Designing a minibinder against a Staphylococcus regulator

The starting design was an 89-residue helical minibinder that laid its first and third helices against a regulator from Staphylococcus, possibly a single domain of that protein. All structures and binding effects described here were computed, not measured, and may be mistaken.

Target sequence: MDNKQVLNVESIFYYESNRKKIISELKKQHSLKLNDILFLYHLKSTNSRRISLHKVKQSIDFSLMEIHKSLTTLTEKNMAELLKSFDSIQKNVLGSN

Starting binder: SIEDYIEFVYELIEYLKSIFVEMEDSGENYEEEIKKFNKITKEILEVLEEIKKEGKITEEQLDKLNELLIKQIQANSKVLKAYLKKINQ

Predicted structure:
Amino acid sequence: MDNKQVLNVESIFYYESNRKKIISELKKQHSLKLNDILFLYHLKSTNSRRISLHKVKQSIDFSLMEIHKSLTTLTEKNMAELLKSFDSIQKNVLGSN
Amino acid sequence: SIEDYIEFVYELIEYLKSIFVEMEDSGENYEEEIKKFNKITKEILEVLEEIKKEGKITEEQLDKLNELLIKQIQANSKVLKAYLKKINQ
């Protein structure tokens, strides 16, 4: 197996391990469910002050009830604080590797 | 597409109506939530009528619809929580 293939496999493990660490920490610190974290990540990655529920449904394949549940949870737990915490956790996880 | 977005908006309205129907006999008062839901739904339907006549969505119309849909979801948080407790018992 040449060096290029080995690096691609290691990159997949690196991203999946970091993804799991970030998700685990968000669940621990904020009692978020996986769907809440995926919703929050979508908002972070679109860098949008405007929430598009249509795009959320298309991107993450959420049902309307799942969208309703997650939006309620994220709003009650203060969306701005959760996004800030997400960034901090992501920085710590990626910086420790 | 425009058609997919319009369909999504109708589906969300019907979803929220279904929750109110499920909680109709709960003994809790949702009168204020239903009034707000009906008002927001009327505003949404007016914008959808404009879009259907024009055959396109402007950025202003899209922003207004997204804002109204968020407000509508937020107005239903109390009834959603009650519904979730009901089905988990």

From binder helix 1, Tyr5, Phe8 and Tyr15 covered a target surface running from Leu53 and His54 to Leu64, Met65 and His68. Helix 3 stretched between salt bridges, from binder Asp63 with target Arg50 to binder Lys81 with target Glu76, with Ile70, Ile73 and Leu80 packed in between. Each step replaced binder residues in the best design so far and was judged against it.

1. Leu12Tyr and Tyr15Leu came first. Leu12 had grazed target Leu53 and Leu64, while Tyr15 lay against Leu64, Met65 and His68 and hydrogen-bonded to the histidine. Predicted binding was much weaker, and the complex could not be modelled reliably. Losing the ring at 15 or pushing a hydroxyl toward the leucines could have been responsible.

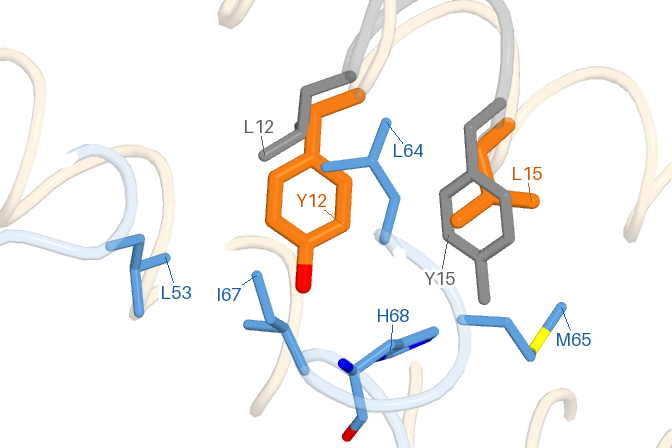
Tyr15Leu and Leu12Tyr near target Leu53, Leu64, Met65 and His68, with old side chains gray, new ones orange and target residues blue. These views use one predicted model apiece and draw its polar contacts as dashes; a bond that most other predictions lack is treated as absent in the text.

2. Tyr15Asn, Asp63Tyr and Ile70Tyr altered the same tyrosine, the salt bridge to target Arg50, and an isoleucine resting on target Ile51 and Leu53. The set was expected to reduce affinity sharply. No dependable pose emerged, perhaps because it gave up both packing and charge pairing.

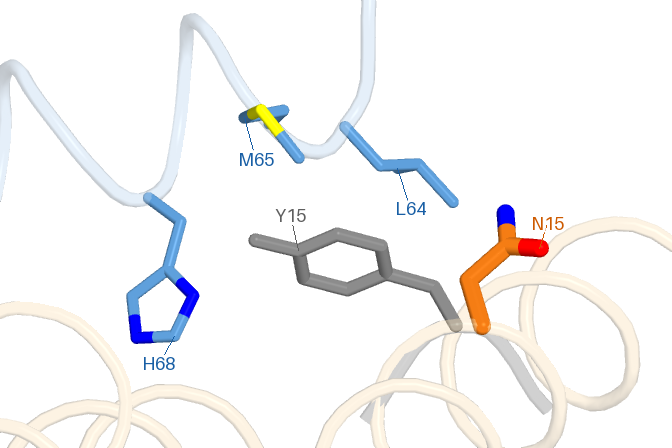
Tyr15Asn laid onto the earlier pose, beside target Leu64, Met65 and His68.

3. Next came Leu16Arg, Asp63Glu and Ser77Arg. Leu16 had brushed target His68, Asp63 paired with Arg50, and Ser77 hydrogen-bonded to Thr72. Predicted binding fell a long way, leaving the binder's placement uncertain. Glutamate preserved the charge, so the bulky arginines seemed the likelier cause.

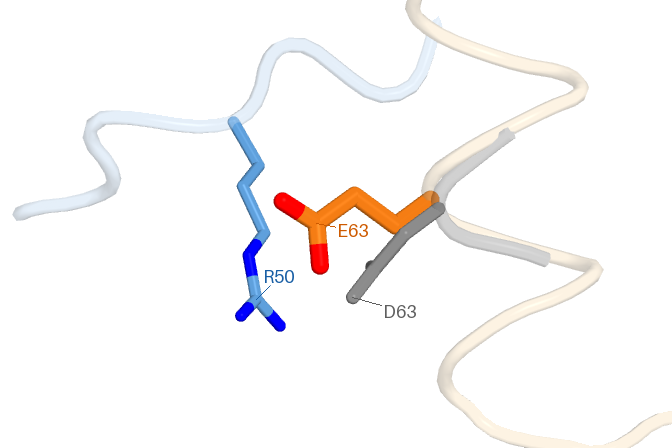
Asp63Glu laid onto the earlier pose, beside target Arg50.

4. Tyr5Thr and Leu16Thr replaced a ring resting on target His54 and the leucine at the edge of His68. This was expected to lower affinity greatly, and no convincing complex formed. Threonine is short and a poor helix former, so either packing or helix 1 itself may have suffered.

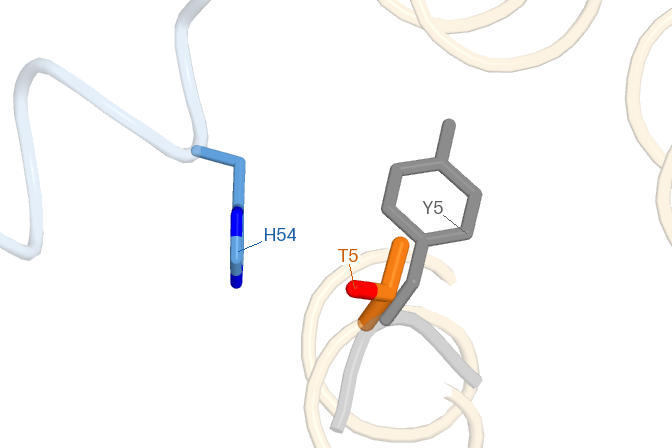
Tyr5Thr beside target His54.

5. Glu11Asp, Leu80Phe and Leu84Lys were made together. Glu11 had skimmed target Leu64, Leu80 covered His68 and Lys69, and Leu84 leaned on Lys69. Predicted binding was weaker. Asp11 and Phe80 kept the old contacts, but Lys84 hardly reached Lys69, possibly through charge repulsion. Binder Asn66 gained a hydrogen bond to the target's Ile51 backbone, while those from binder Ile73 to His68 and Ser77 to Thr72 disappeared. The starting design remained the best.

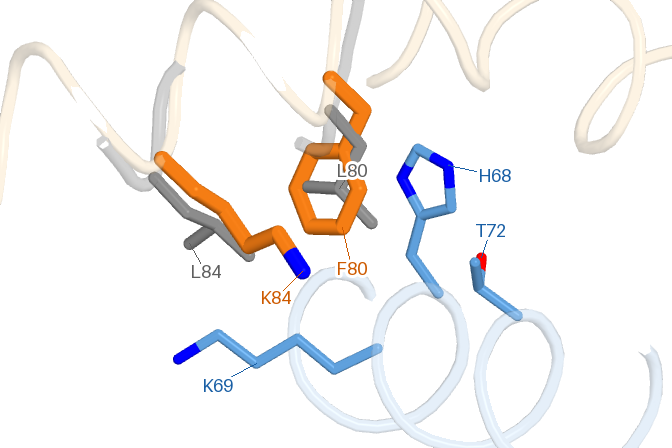
Leu80Phe and Leu84Lys near target His68, Lys69 and Thr72.

6. Ile73Val and Leu80His both bordered target His68. Ile73 had packed against it and Leu71, with a backbone hydrogen bond to the histidine, and Leu80 lay across it and Lys69. The pair was expected to enhance affinity and was carried forward. Val73 kept the packing without the hydrogen bond, and His80 also reached target Met65. Binder Leu84 and Ile87 closed onto that methionine as Tyr83 left it, and Tyr15 let go of His68. The smaller valine may have allowed helix 3 to settle differently, though neither replacement was tested alone.

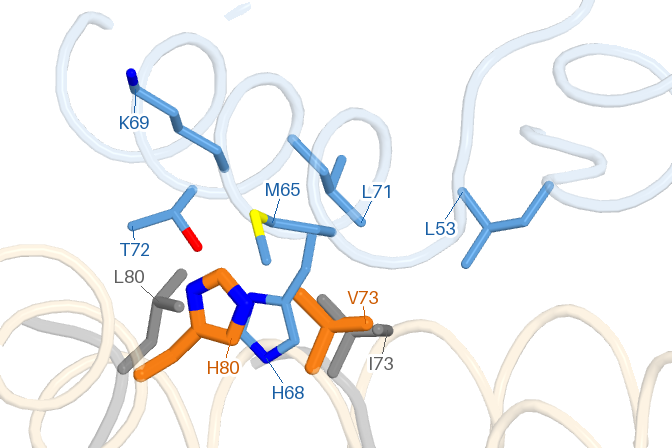
Ile73Val and Leu80His near target Met65, His68, Lys69 and Leu71.

7. Asn66Asp and Ile70Val followed. Asn66 had rested on target Ser52, and Ile70 by now touched Ile51, Leu53 and Leu71. Predicted binding was stronger, and this became the best design so far. Asp66 kept Ser52 and added a salt bridge to target Arg50. Val70 stayed on Ile51 and Leu53 but lost Leu71, and binder His80 slipped off Met65. The added charge pairing was a plausible source of the gain, although the valine may have contributed.

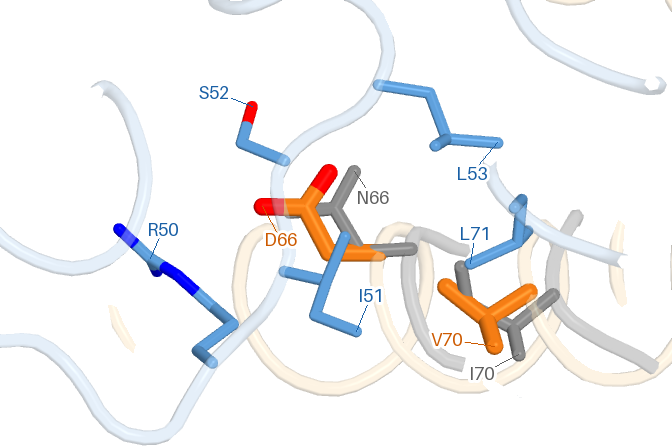
Ile70Val and Asn66Asp near target Arg50, Ile51, Ser52 and Leu53.

8. Glu11Arg and Glu59Ile replaced a glutamate glancing off target Leu64 and another that formed a salt bridge with Arg50 in this design. A large loss of affinity was predicted, with no trustworthy pose. Removing both acids and adding a base probably suited this arginine- and lysine-bearing face poorly.

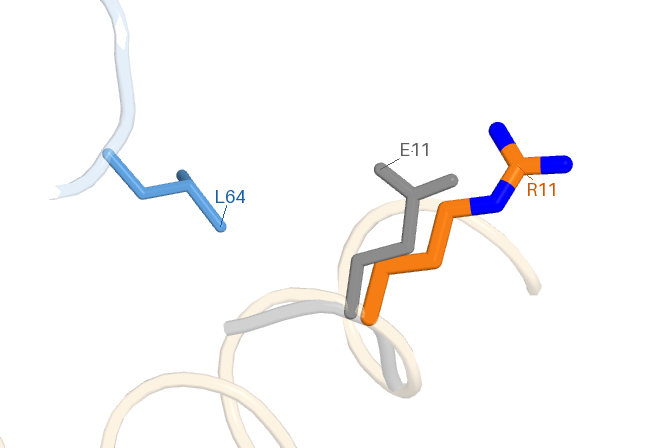
Glu11Arg laid onto the earlier pose, beside target Leu64.

9. Asp66Leu and Ser77Tyr changed the aspartate on target Arg50 and Ser52, and a serine now only in light contact with His68 and Thr72. Predicted binding was far weaker, and the arrangement could not be resolved. Leucine could not make the salt bridge, and tyrosine, like arginine earlier, may have been too large for position 77.

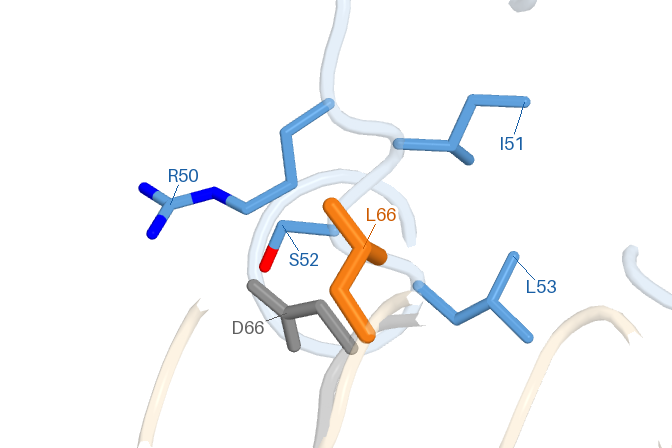
Asp66Leu laid onto the earlier pose, near target Arg50, Ile51, Ser52 and Leu53.

10. This step combined Glu14Ser, Tyr15Asp and Gln74Leu. Glu14 had no consistent target partner, Tyr15 covered Leu64 and Met65, and Gln74 grazed Thr75. They were expected to reduce affinity substantially. Ser14 stayed clear of the target, Asp15 retained only Leu64, and Leu74 packed against Leu71 and Thr75. Binder Leu16 and Ile19 reached His68 and Met65, but Glu59 and Asp66 lost their salt bridges to Arg50. The extra packing apparently could not offset those losses and a charge beside a hydrophobic patch.

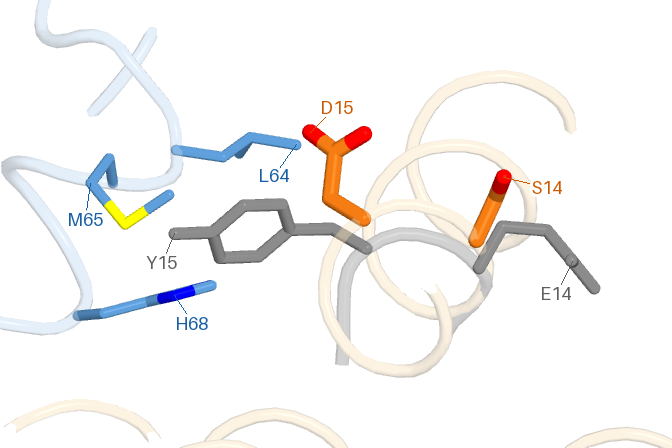
Tyr15Asp and Glu14Ser, with target Leu64, Met65 and His68.

11. Val73Leu and Gln74Glu altered the valine on target His68 and Leu71 and the glutamine near Thr75. Modelled affinity dropped steeply, and the binder found no reliable position. Leucine may have crowded a site that suited valine, but the new charge could also have mattered.

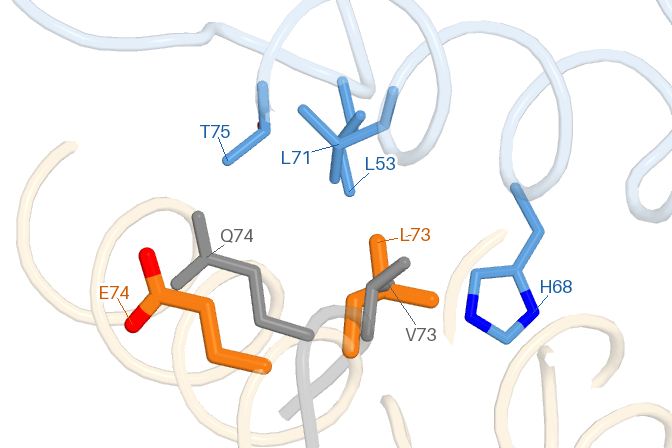
Val73Leu and Gln74Glu near target Leu53, His68, Leu71 and Thr75.

12. Phe8Ser and Tyr15Phe were paired. Phe8 had nestled among target Leu53, His54, Lys57 and Leu64, and Tyr15 lay on Leu64 and Met65. Much weaker binding was predicted, without a credible complex. Position 15 lost only a hydroxyl, so removing the ring at 8 looked the more probable cause.

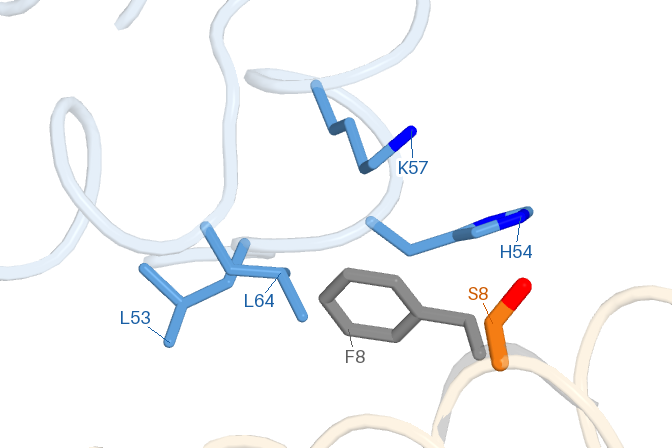
Phe8Ser laid onto the earlier pose, among target Leu53, His54, Lys57 and Leu64.

13. His80Ile and Lys81Asp replaced the histidine against target His68 and the lysine paired with target Glu76. The changes were expected to reduce affinity. Ile80 touched His68 and Thr72, binder Tyr15 regained its packing and hydrogen bond with His68, and binder Gln74 reached Leu71. Asp81, however, sat close to Glu76, and turning attraction into repulsion probably outweighed those additions.

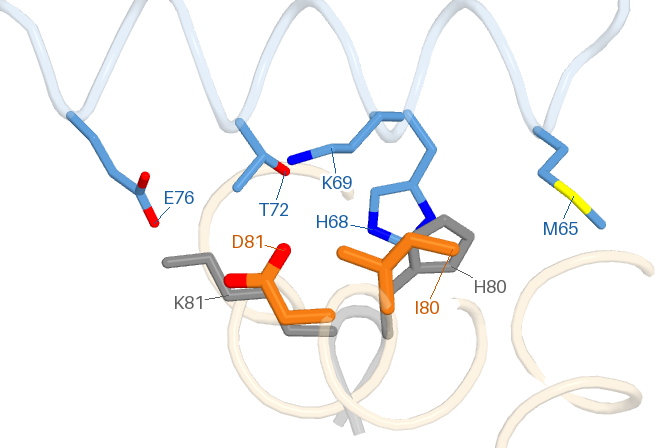
His80Ile and Lys81Asp near target His68, Thr72 and Glu76.

14. Phe8Asp, Tyr15Arg and Val73His changed the residues centred on target Leu53 and Leu64, on Leu64 and Met65, and on His68 and Leu71, respectively. Predicted binding was far weaker, and the binder shifted. Asp8 formed a salt bridge with target Lys57 and a hydrogen bond to the Leu64 backbone, Arg15 kept only Met65, and His73 hydrogen-bonded to Thr72 and the His68 backbone. Binder Tyr5, Val9 and Leu12 moved onto Leu64, while Glu59 and Asp66 parted from Arg50. The new polar bonds seemed a poor exchange for the aromatic packing and original salt bridges.

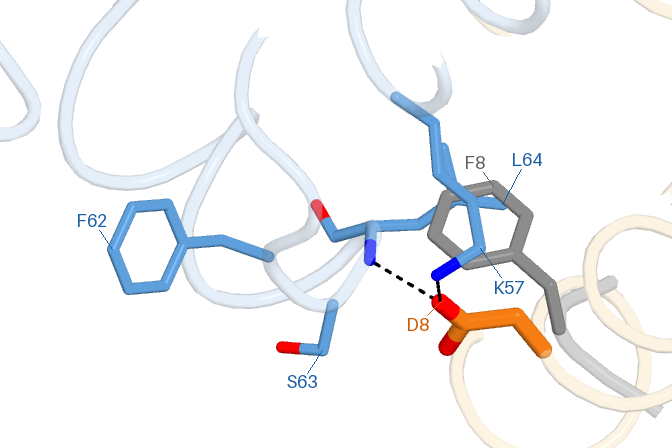
Phe8Asp with the old binder laid onto the new pose, near target Lys57, Phe62, Ser63 and Leu64.

15. Tyr5Phe and Gln74Asn trimmed the residues on target His54 and beside Thr75. They were expected to reduce affinity greatly, and no pose could be assigned with confidence. The earlier contacts did not explain so large an effect.

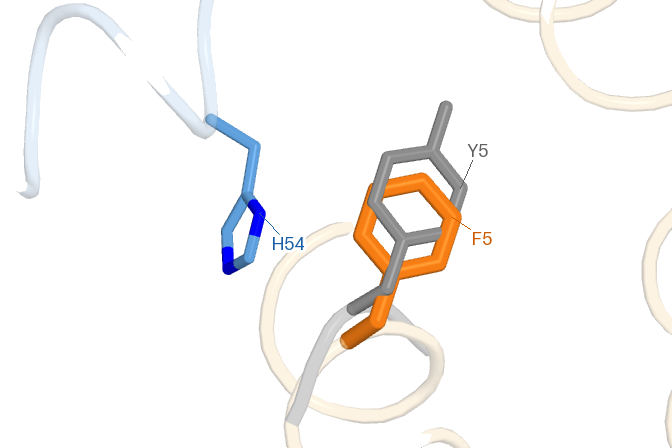
Tyr5Phe laid onto the earlier pose, beside target His54.

16. Leu12Phe, Asp63Glu and Asn76Ser were applied together. Leu12 had scarcely reached target Leu53 and Leu64, Asp63 paired with Arg50, and Asn76 packed against and hydrogen-bonded to His68. Stronger binding was predicted, and the replacements were kept. Phe12 packed against both leucines, Glu63 preserved the salt bridge, and Ser76 kept the hydrogen bond with less bulk. Binder His80 regained Met65 and hydrogen-bonded to His68. Better filling of the leucine patch was a reasonable explanation, though not an isolated one. The result also suggested that Glu63 had not caused the loss in step 3.

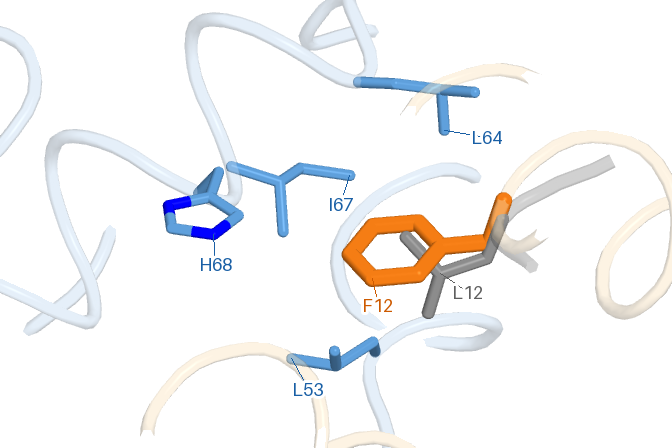
Leu12Phe near target Leu53, Leu64, Ile67 and His68.

The best design overall came from step 16 and carried Leu12Phe, Asp63Glu, Asn66Asp, Ile70Val, Ile73Val, Asn76Ser and Leu80His. Its interface was modelled with confidence, and its predicted binding was much stronger than that of the starting design.

Final binder: SIEDYIEFVYEFIEYLKSIFVEMEDSGENYEEEIKKFNKITKEILEVLEEIKKEGKITEEQLEKLDELLVKQVQASSKVHKAYLKKINQ

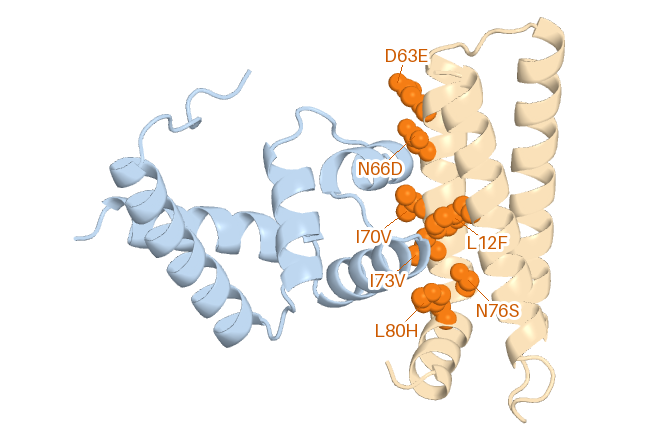
The final complex, with the target pale blue, the binder pale orange and side chains that differ from the start as orange spheres.

The predictions favored aromatic rings along binder helix 1: Tyr5 on target His54, Phe8 and Phe12 on Leu53 and Leu64, and Tyr15 on Leu64 and Met65. On helix 3 they favored acids at 59, 63 and 66 around target Arg50, compact valines at 70 and 73 near Ile51 and Leu71, and Ser76 and His80 as hydrogen-bonding partners for His68. At the far end they favored Lys81 opposite target Glu76, with hydrophobic Leu84 and Ile87 over Met65. They disfavored variants with small or charged residues in place of the helix 1 rings, bulk at 77, fewer acids near Arg50, or like charges facing target Lys69 or Glu76. Every variant that altered Tyr5, Tyr15 or Gln74 also had much weaker predicted binding. Because replacements always came in groups, these preferences remained inferences about each position.